# Designing a minibinder for a molybdopterin synthase sulfur carrier subunit

The binder covers a patch of strands and adjoining loops where aromatic and aliphatic side chains lie among several arginines, next to a proline-proline-valine stretch near the C terminus. This surface belongs to the target, the molybdopterin synthase sulfur carrier subunit from the Bacteroidota/Chlorobiota group.

Target sequence: MATILYFGWARECAGTDTDELWFDEPLSQQDFWAELLRLRPGLLPCQQASRIAVNQRYLAKSEAIEPHSEIAIIPPVAGG

Starting minibinder, 66 residues: QEEEEEENEEEIKRLYAEVLELLRELAKKSGFSPDYVRAVIEIVRDDPRYIGWFKRILERQLEELQ

All structures and binding effects here come from computation, not experiment. Each design adds mutations to the template, the best binder so far, which is initially the starting sequence. Mutations are always in the binder, and target residues are marked as such.

## Design 1: E3->K, W53->L

E3, in a loop, has no steady contact. W53, in helix 3, rests against target L5, F7, Q56, E70 and A72 and hydrogen-bonds to that glutamate. Versus the template, the variant is predicted to bind far worse. No reliable pose emerges, so the cause stays open.

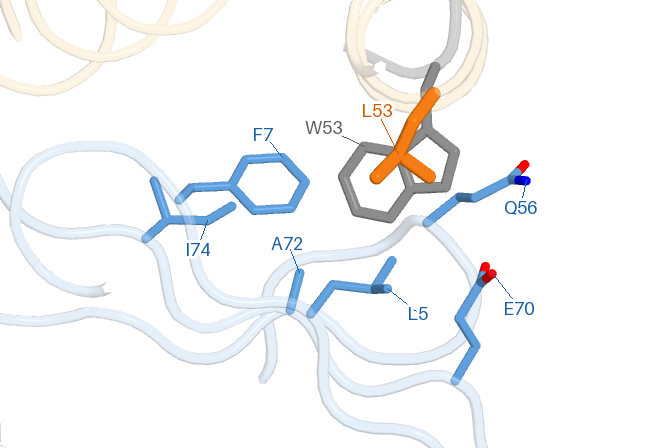
W53->L beside target L5, F7, Q56 and E70, with the old side chain gray, the new one orange and target residues blue. Throughout, dashed lines are the polar contacts of just the one model drawn; the text counts only contacts that most of the models share.

## Design 2: W53->F, F54->Y, L58->K

Alongside W53 and its broad contact, F54 lies against target F7 and I74, while L58 grazes target Y58. Predicted engagement of the target wanes sharply. The model cannot place the binder with confidence. Adding a hydroxyl and a charge at nonpolar positions may be costly, but no mutation is isolated.

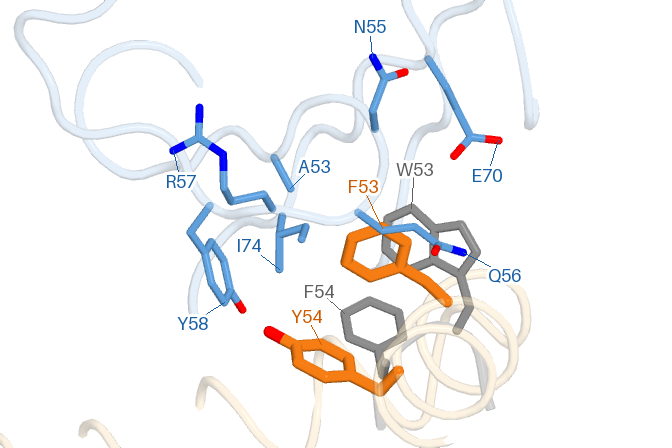
W53->F and F54->Y, laid onto the template's pose, near target Q56, Y58, E70 and I74.

## Design 3: F32->Y, A39->W, Q61->M

Loop residue F32 contacts target R51 and Y58, A39 in helix 2 meets target P76 and V77, and Q61 in helix 3 touches target Y58. For this variant, the computed affinity declines steeply. There is no dependable pose. Tryptophan may be too large for the space alanine occupies.

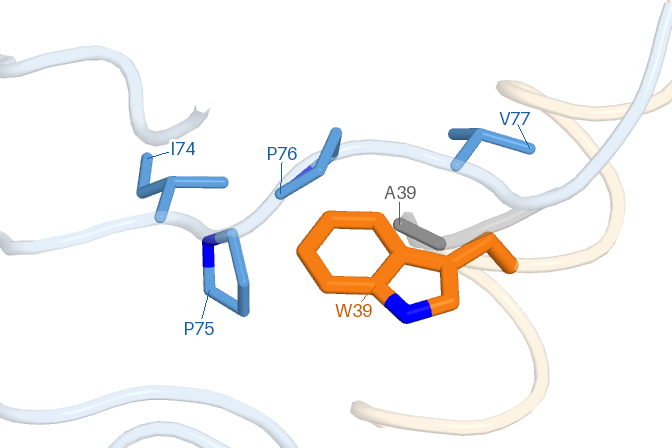
A39->W beside target I74, P75, P76 and V77.

## Design 4: F32->L, Y36->I, E64->A

F32 shares target R51 with Y36 of helix 2, which also contacts target P75 and P76 and hydrogen-bonds to the backbone of target A49. E64, in helix 3, touches target R57. The variant is predicted to bind far worse than the template. Its placement is uncertain, though one possible cost is that isoleucine lacks tyrosine's reach and polar tip.

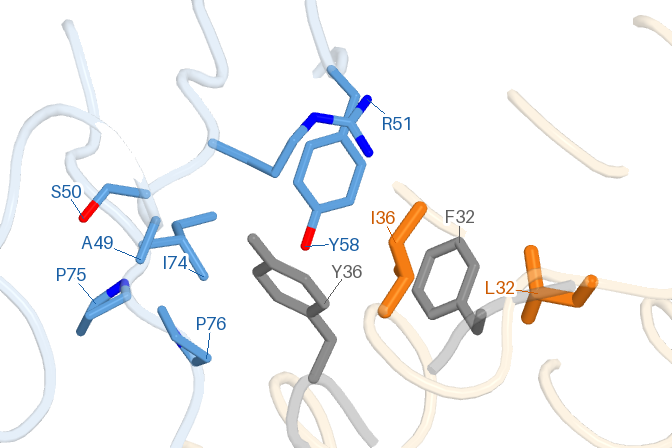
Y36->I and F32->L near target A49, R51, Y58 and P76.

## Design 5: A39->V, I57->F, E64->N

A39 sits against target P76 and V77. In helix 3, I57 contacts target Q56 and Y58, and E64 contacts target R57. Modelled engagement falls off greatly. No clear pose results. Positions 39 and 57 both gain bulk, so crowding is plausible.

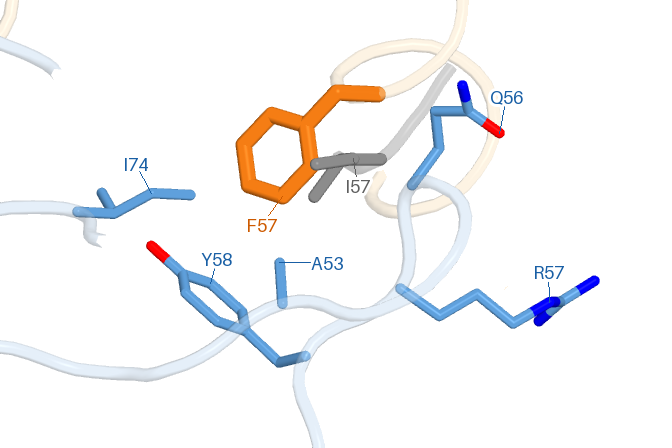
I57->F among target A53, Q56, Y58 and I74.

## Design 6: A39->G, E42->Q, D47->Q

A39 contacts target P76 and V77, E42 in helix 2 brushes that valine, and loop residue D47 forms a salt bridge with target R11. The predicted affinity declines.

The pose shifts. G39 only grazes target V77, and Q42 has no steady contact. Q47 touches target F7 and R11 and hydrogen-bonds to the backbone of target Y6 and G8. Binder Y36 and Y50 gain contacts, but F32 leaves target R51, and D35 loses its packing and backbone hydrogen bond with target V77. These losses, with that of the salt bridge, probably outweigh the gains.

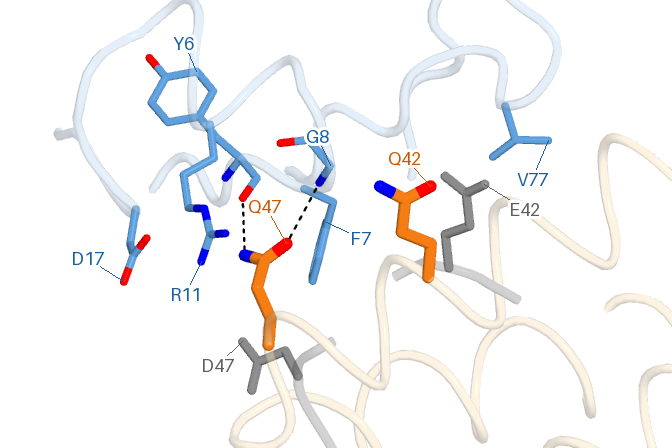
D47->Q and E42->Q with target Y6, F7, G8, R11 and V77.

## Design 7: F32->L, Y36->E

Both aromatic rings lean on target R51, with F32 also reaching target Y58 and Y36 reaching target A49, P75 and P76. The variant is predicted to bind about as well as the template, which stays unchanged.

L32 keeps the contact with target Y58, and E36 forms a salt bridge with target R51. The charge pair may offset the lost ring contacts and the loss of binder D35's hold on target V77.

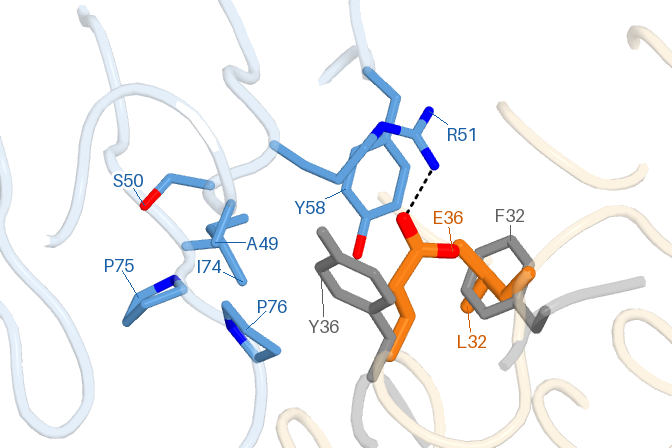
Y36->E and F32->L near target R51, Y58, P75 and P76.

## Design 8: D47->N, I57->F, Q61->R

D47 pairs with target R11, I57 contacts target Q56 and Y58, and Q61 touches the same tyrosine. Computed engagement wanes markedly. Without a trustworthy pose, the candidate causes are a lost charge pair, extra bulk at 57 and a new positive charge facing an arginine-rich surface.

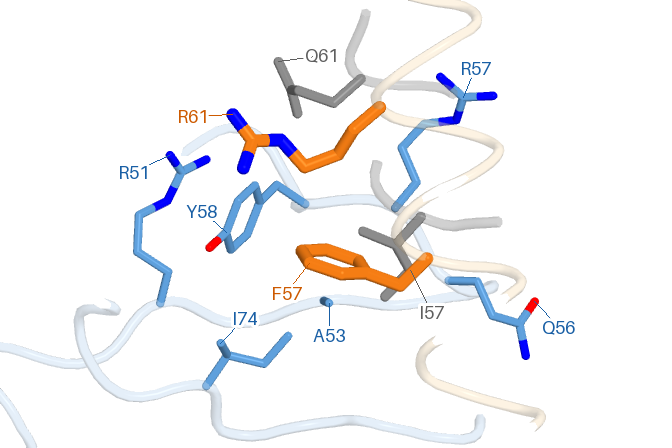
I57->F and Q61->R near target R51, Q56, R57 and Y58.

## Design 9: R60->N, E64->D

In helix 3, R60 rests on target Q56 and hydrogen-bonds to the backbone of target N55 and Q56, while E64 touches target R57. The predicted affinity holds roughly steady, and the template is retained.

N60 keeps the backbone bond to target Q56 and contacts target R57, with which D64 forms a salt bridge. Binder W53 loses contact with target F7. Gains and losses appear to balance.

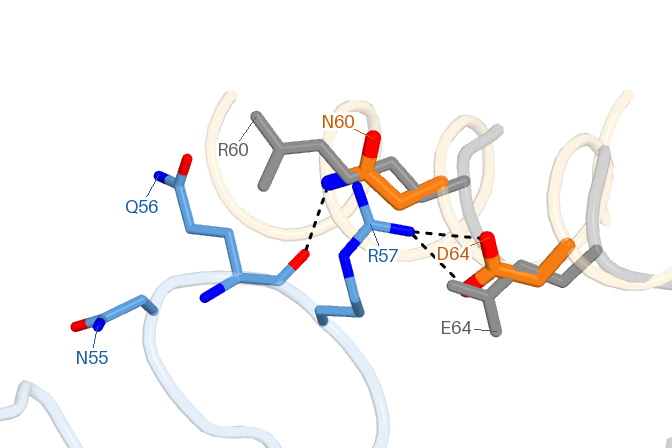
R60->N and E64->D beside target N55, Q56 and R57.

## Design 10: V40->K, D47->G, E64->Q

V40, in helix 2, lightly touches target Y58, D47 pairs with target R11, and E64 contacts target R57. Versus the template, this variant is expected to bind far worse. The binder finds no settled position. Removing acids and adding a lysine probably suits the target's arginines poorly.

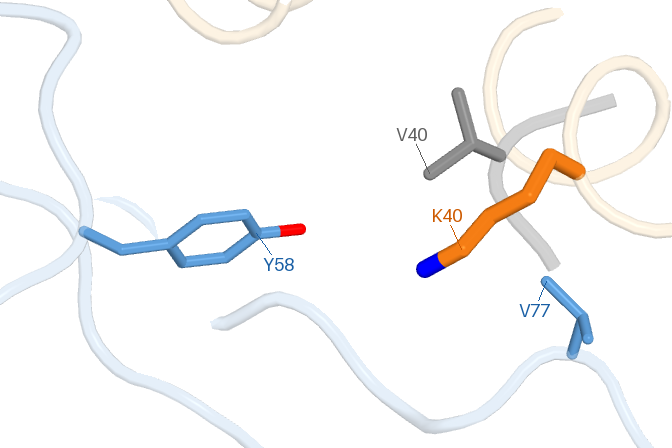
V40->K with target Y58 and V77.

## Design 11: F32->W, D47->L, R60->N

F32 contacts target R51 and Y58, D47 pairs with target R11, and R60 bonds to the backbone of target N55 and Q56. Predicted engagement drops steeply, leaving no reliable pose. Since R60->N is tolerated in design 9, suspicion falls on the larger ring at 32 or the missing acid at 47.

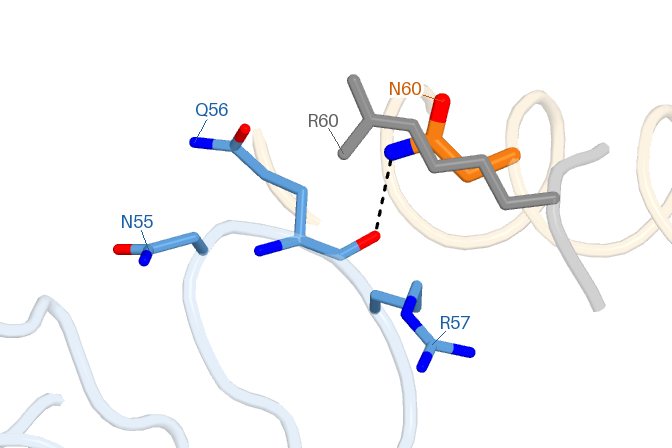
R60->N beside target N55, Q56 and R57.

## Design 12: E4->Y, A39->G, D46->E

A39 lies against target P76 and V77. Neither E4, in a loop, nor D46, in helix 2, has a steady contact. The computed affinity improves, and this design becomes the template.

Y4 and E46 make no steady contact either, and G39 skims target P75, P76 and V77. Binder Y36 trades its hydrogen bond to target A49 for one to target Y58 and gains packing on target Y58 and I74. W53 stops packing against target E70. Removing the methyl at 39 may let helix 2 settle better, although the mutation is not isolated and design 6 shows it is no guarantee.

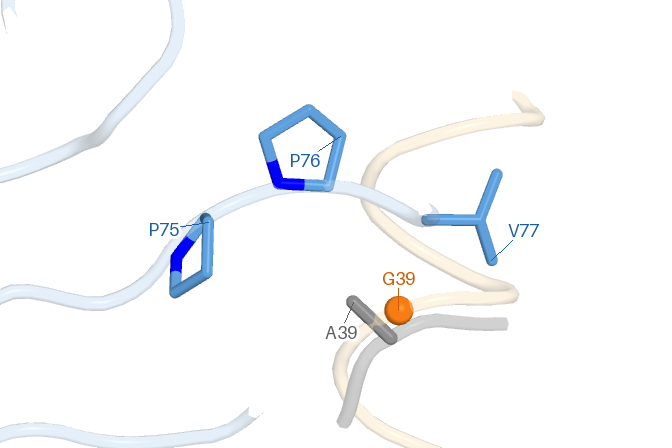
A39->G beside target P75, P76 and V77.

## Design 13: I43->M, W53->L, I57->V

I43, in helix 2, contacts target F7 and G8. W53 now lies against target F7, Q56, A72 and I74 and bonds to target E70, while I57 meets target Q56 and Y58. The variant is predicted to bind far worse than the new template. Its pose is unresolved. Reshaping these hydrophobic side chains together may disrupt too much central packing.

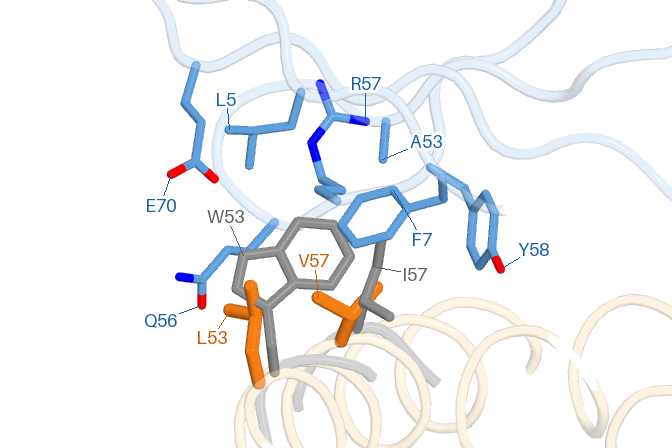
W53->L and I57->V, laid onto the template's pose, near target F7, Q56 and Y58.

## Design 14: Y36->F, R49->E, F54->Y

Y36 hydrogen-bonds to target Y58 amid broad packing, loop residue R49 sits near the like charge of target R11, and F54 contacts target F7 and I74. Modelled engagement weakens greatly, with no credible pose. Any relief of repulsion at 49 is apparently insufficient. As in design 2, a hydroxyl at 54 may fit its nonpolar surroundings poorly.

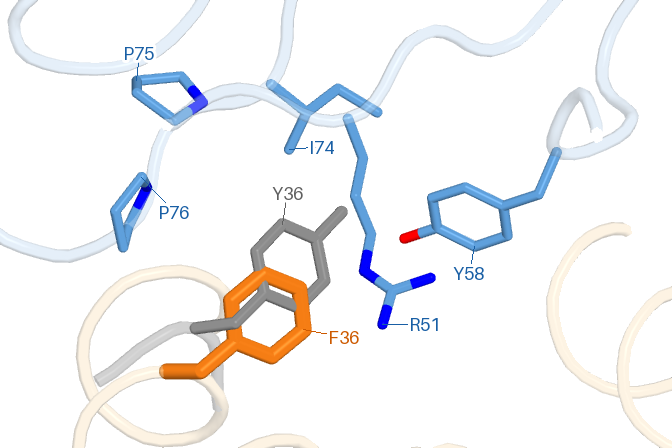
Y36->F, laid onto the template's pose, near target R51, Y58 and I74.

## Design 15: E3->K, F32->L, Y36->E

E3 has no steady contact. F32 and Y36 both touch target R51 and Y58, and Y36 also bonds to that tyrosine and reaches target I74, P75 and P76. The predicted affinity improves, making this the template.

K3 shows no steady contact here, L32 rests on target Y58, and E36 forms a salt bridge with target R51. The same changes at 32 and 36 are about neutral in design 7. The difference may be that binder D35 now keeps its hold on target V77, perhaps helped by G39.

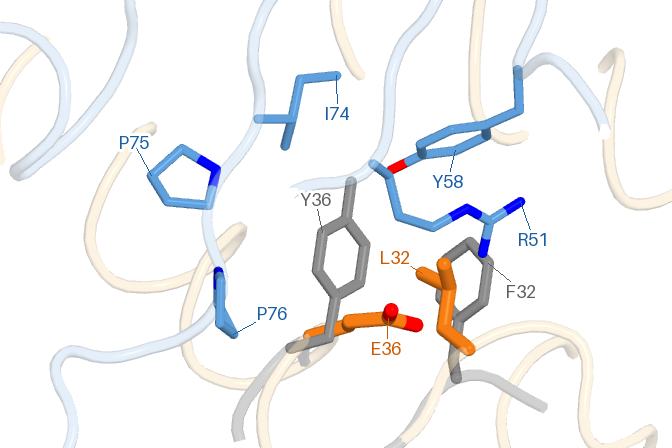
Y36->E and F32->L near target R51, Y58 and I74.

## Design 16: G31->L, E36->Q, R38->E

Loop residue G31 grazes target R51, E36 pairs with that arginine, and R38 in helix 2 contacts target V77. Versus the template, the variant is predicted to bind worse.

The backbone of L31 hydrogen-bonds to target R51, E38 still touches target V77, and binder E64 gains contact with target R57. Q36 stays against target R51 but cannot form a salt bridge, which is the likeliest cost.

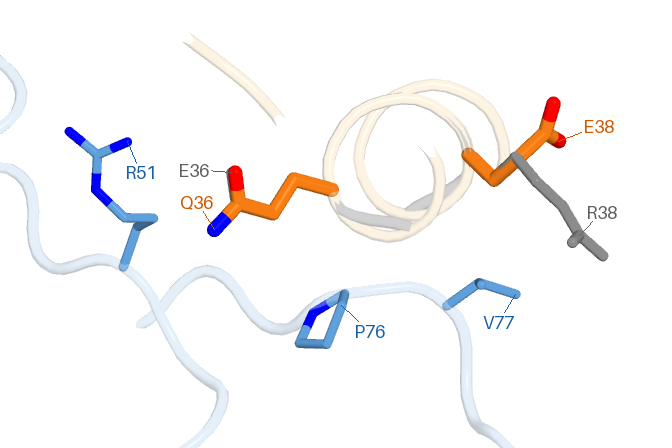
E36->Q and R38->E with target R51, P76 and V77.

## Design 17: W53->L, R60->N

W53 contacts target F7, Q56, A72 and I74 and bonds to target E70. R60 bonds to the backbone of target N55 and Q56. Predicted engagement intensifies, and both mutations are kept.

L53 lies against target F7 and Q56, while N60 bonds to the backbone of target Q56 and touches target R57. Removing a positive charge near that arginine may help, though design 9 shows no net gain. The contacts do not explain why W53->L is accepted here, unlike in designs 1 and 13, so context probably matters.

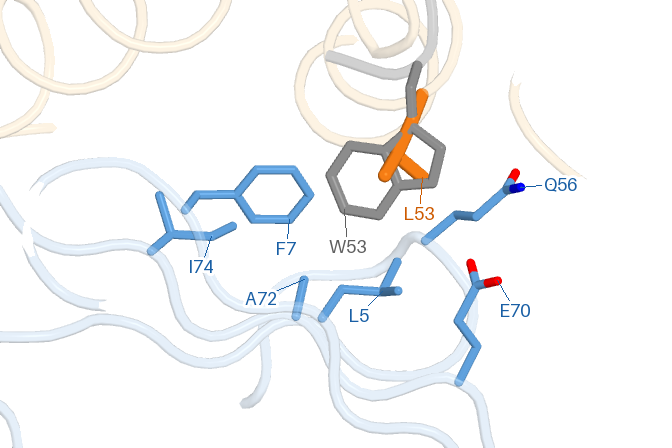
W53->L beside target F7, Q56, E70 and I74.

## What the predictions favor

Design 17 is the best overall and is predicted to bind far better than the start. It carries E3->K, E4->Y, F32->L, Y36->E, A39->G, D46->E, W53->L and R60->N.

Final sequence: QEKYEEENEEEIKRLYAEVLELLRELAKKSGLSPDEVRGVIEIVREDPRYIGLFKRILENQLEELQ

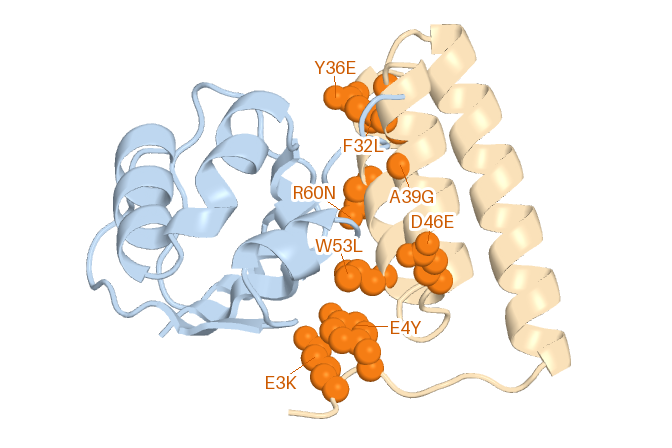
The final complex, with the target pale blue, the binder pale orange and side chains that differ from the start as orange spheres.

The predictions favor a hydrophobic center. In the confidently modelled final interface, binder I43, Y50, L53 and F54 gather on target F7, while L32 and I57 cover target Y58. Around them, acids meet arginines: binder E36 pairs with target R51, D47 with target R11, and E64 with target R57. Binder D35 and N60 hydrogen-bond to the backbone of target V77 and Q56, respectively. K3 and Y4 reach target E70 in the final model, but neither does so steadily when introduced, so their value is less certain.

The predictions also favor a very small residue at binder position 39. Every design that enlarges it, removes the acid at 47, puts tyrosine at 54 or replaces I57 fares worse. These changes are best avoided, although each is seen only alongside other mutations.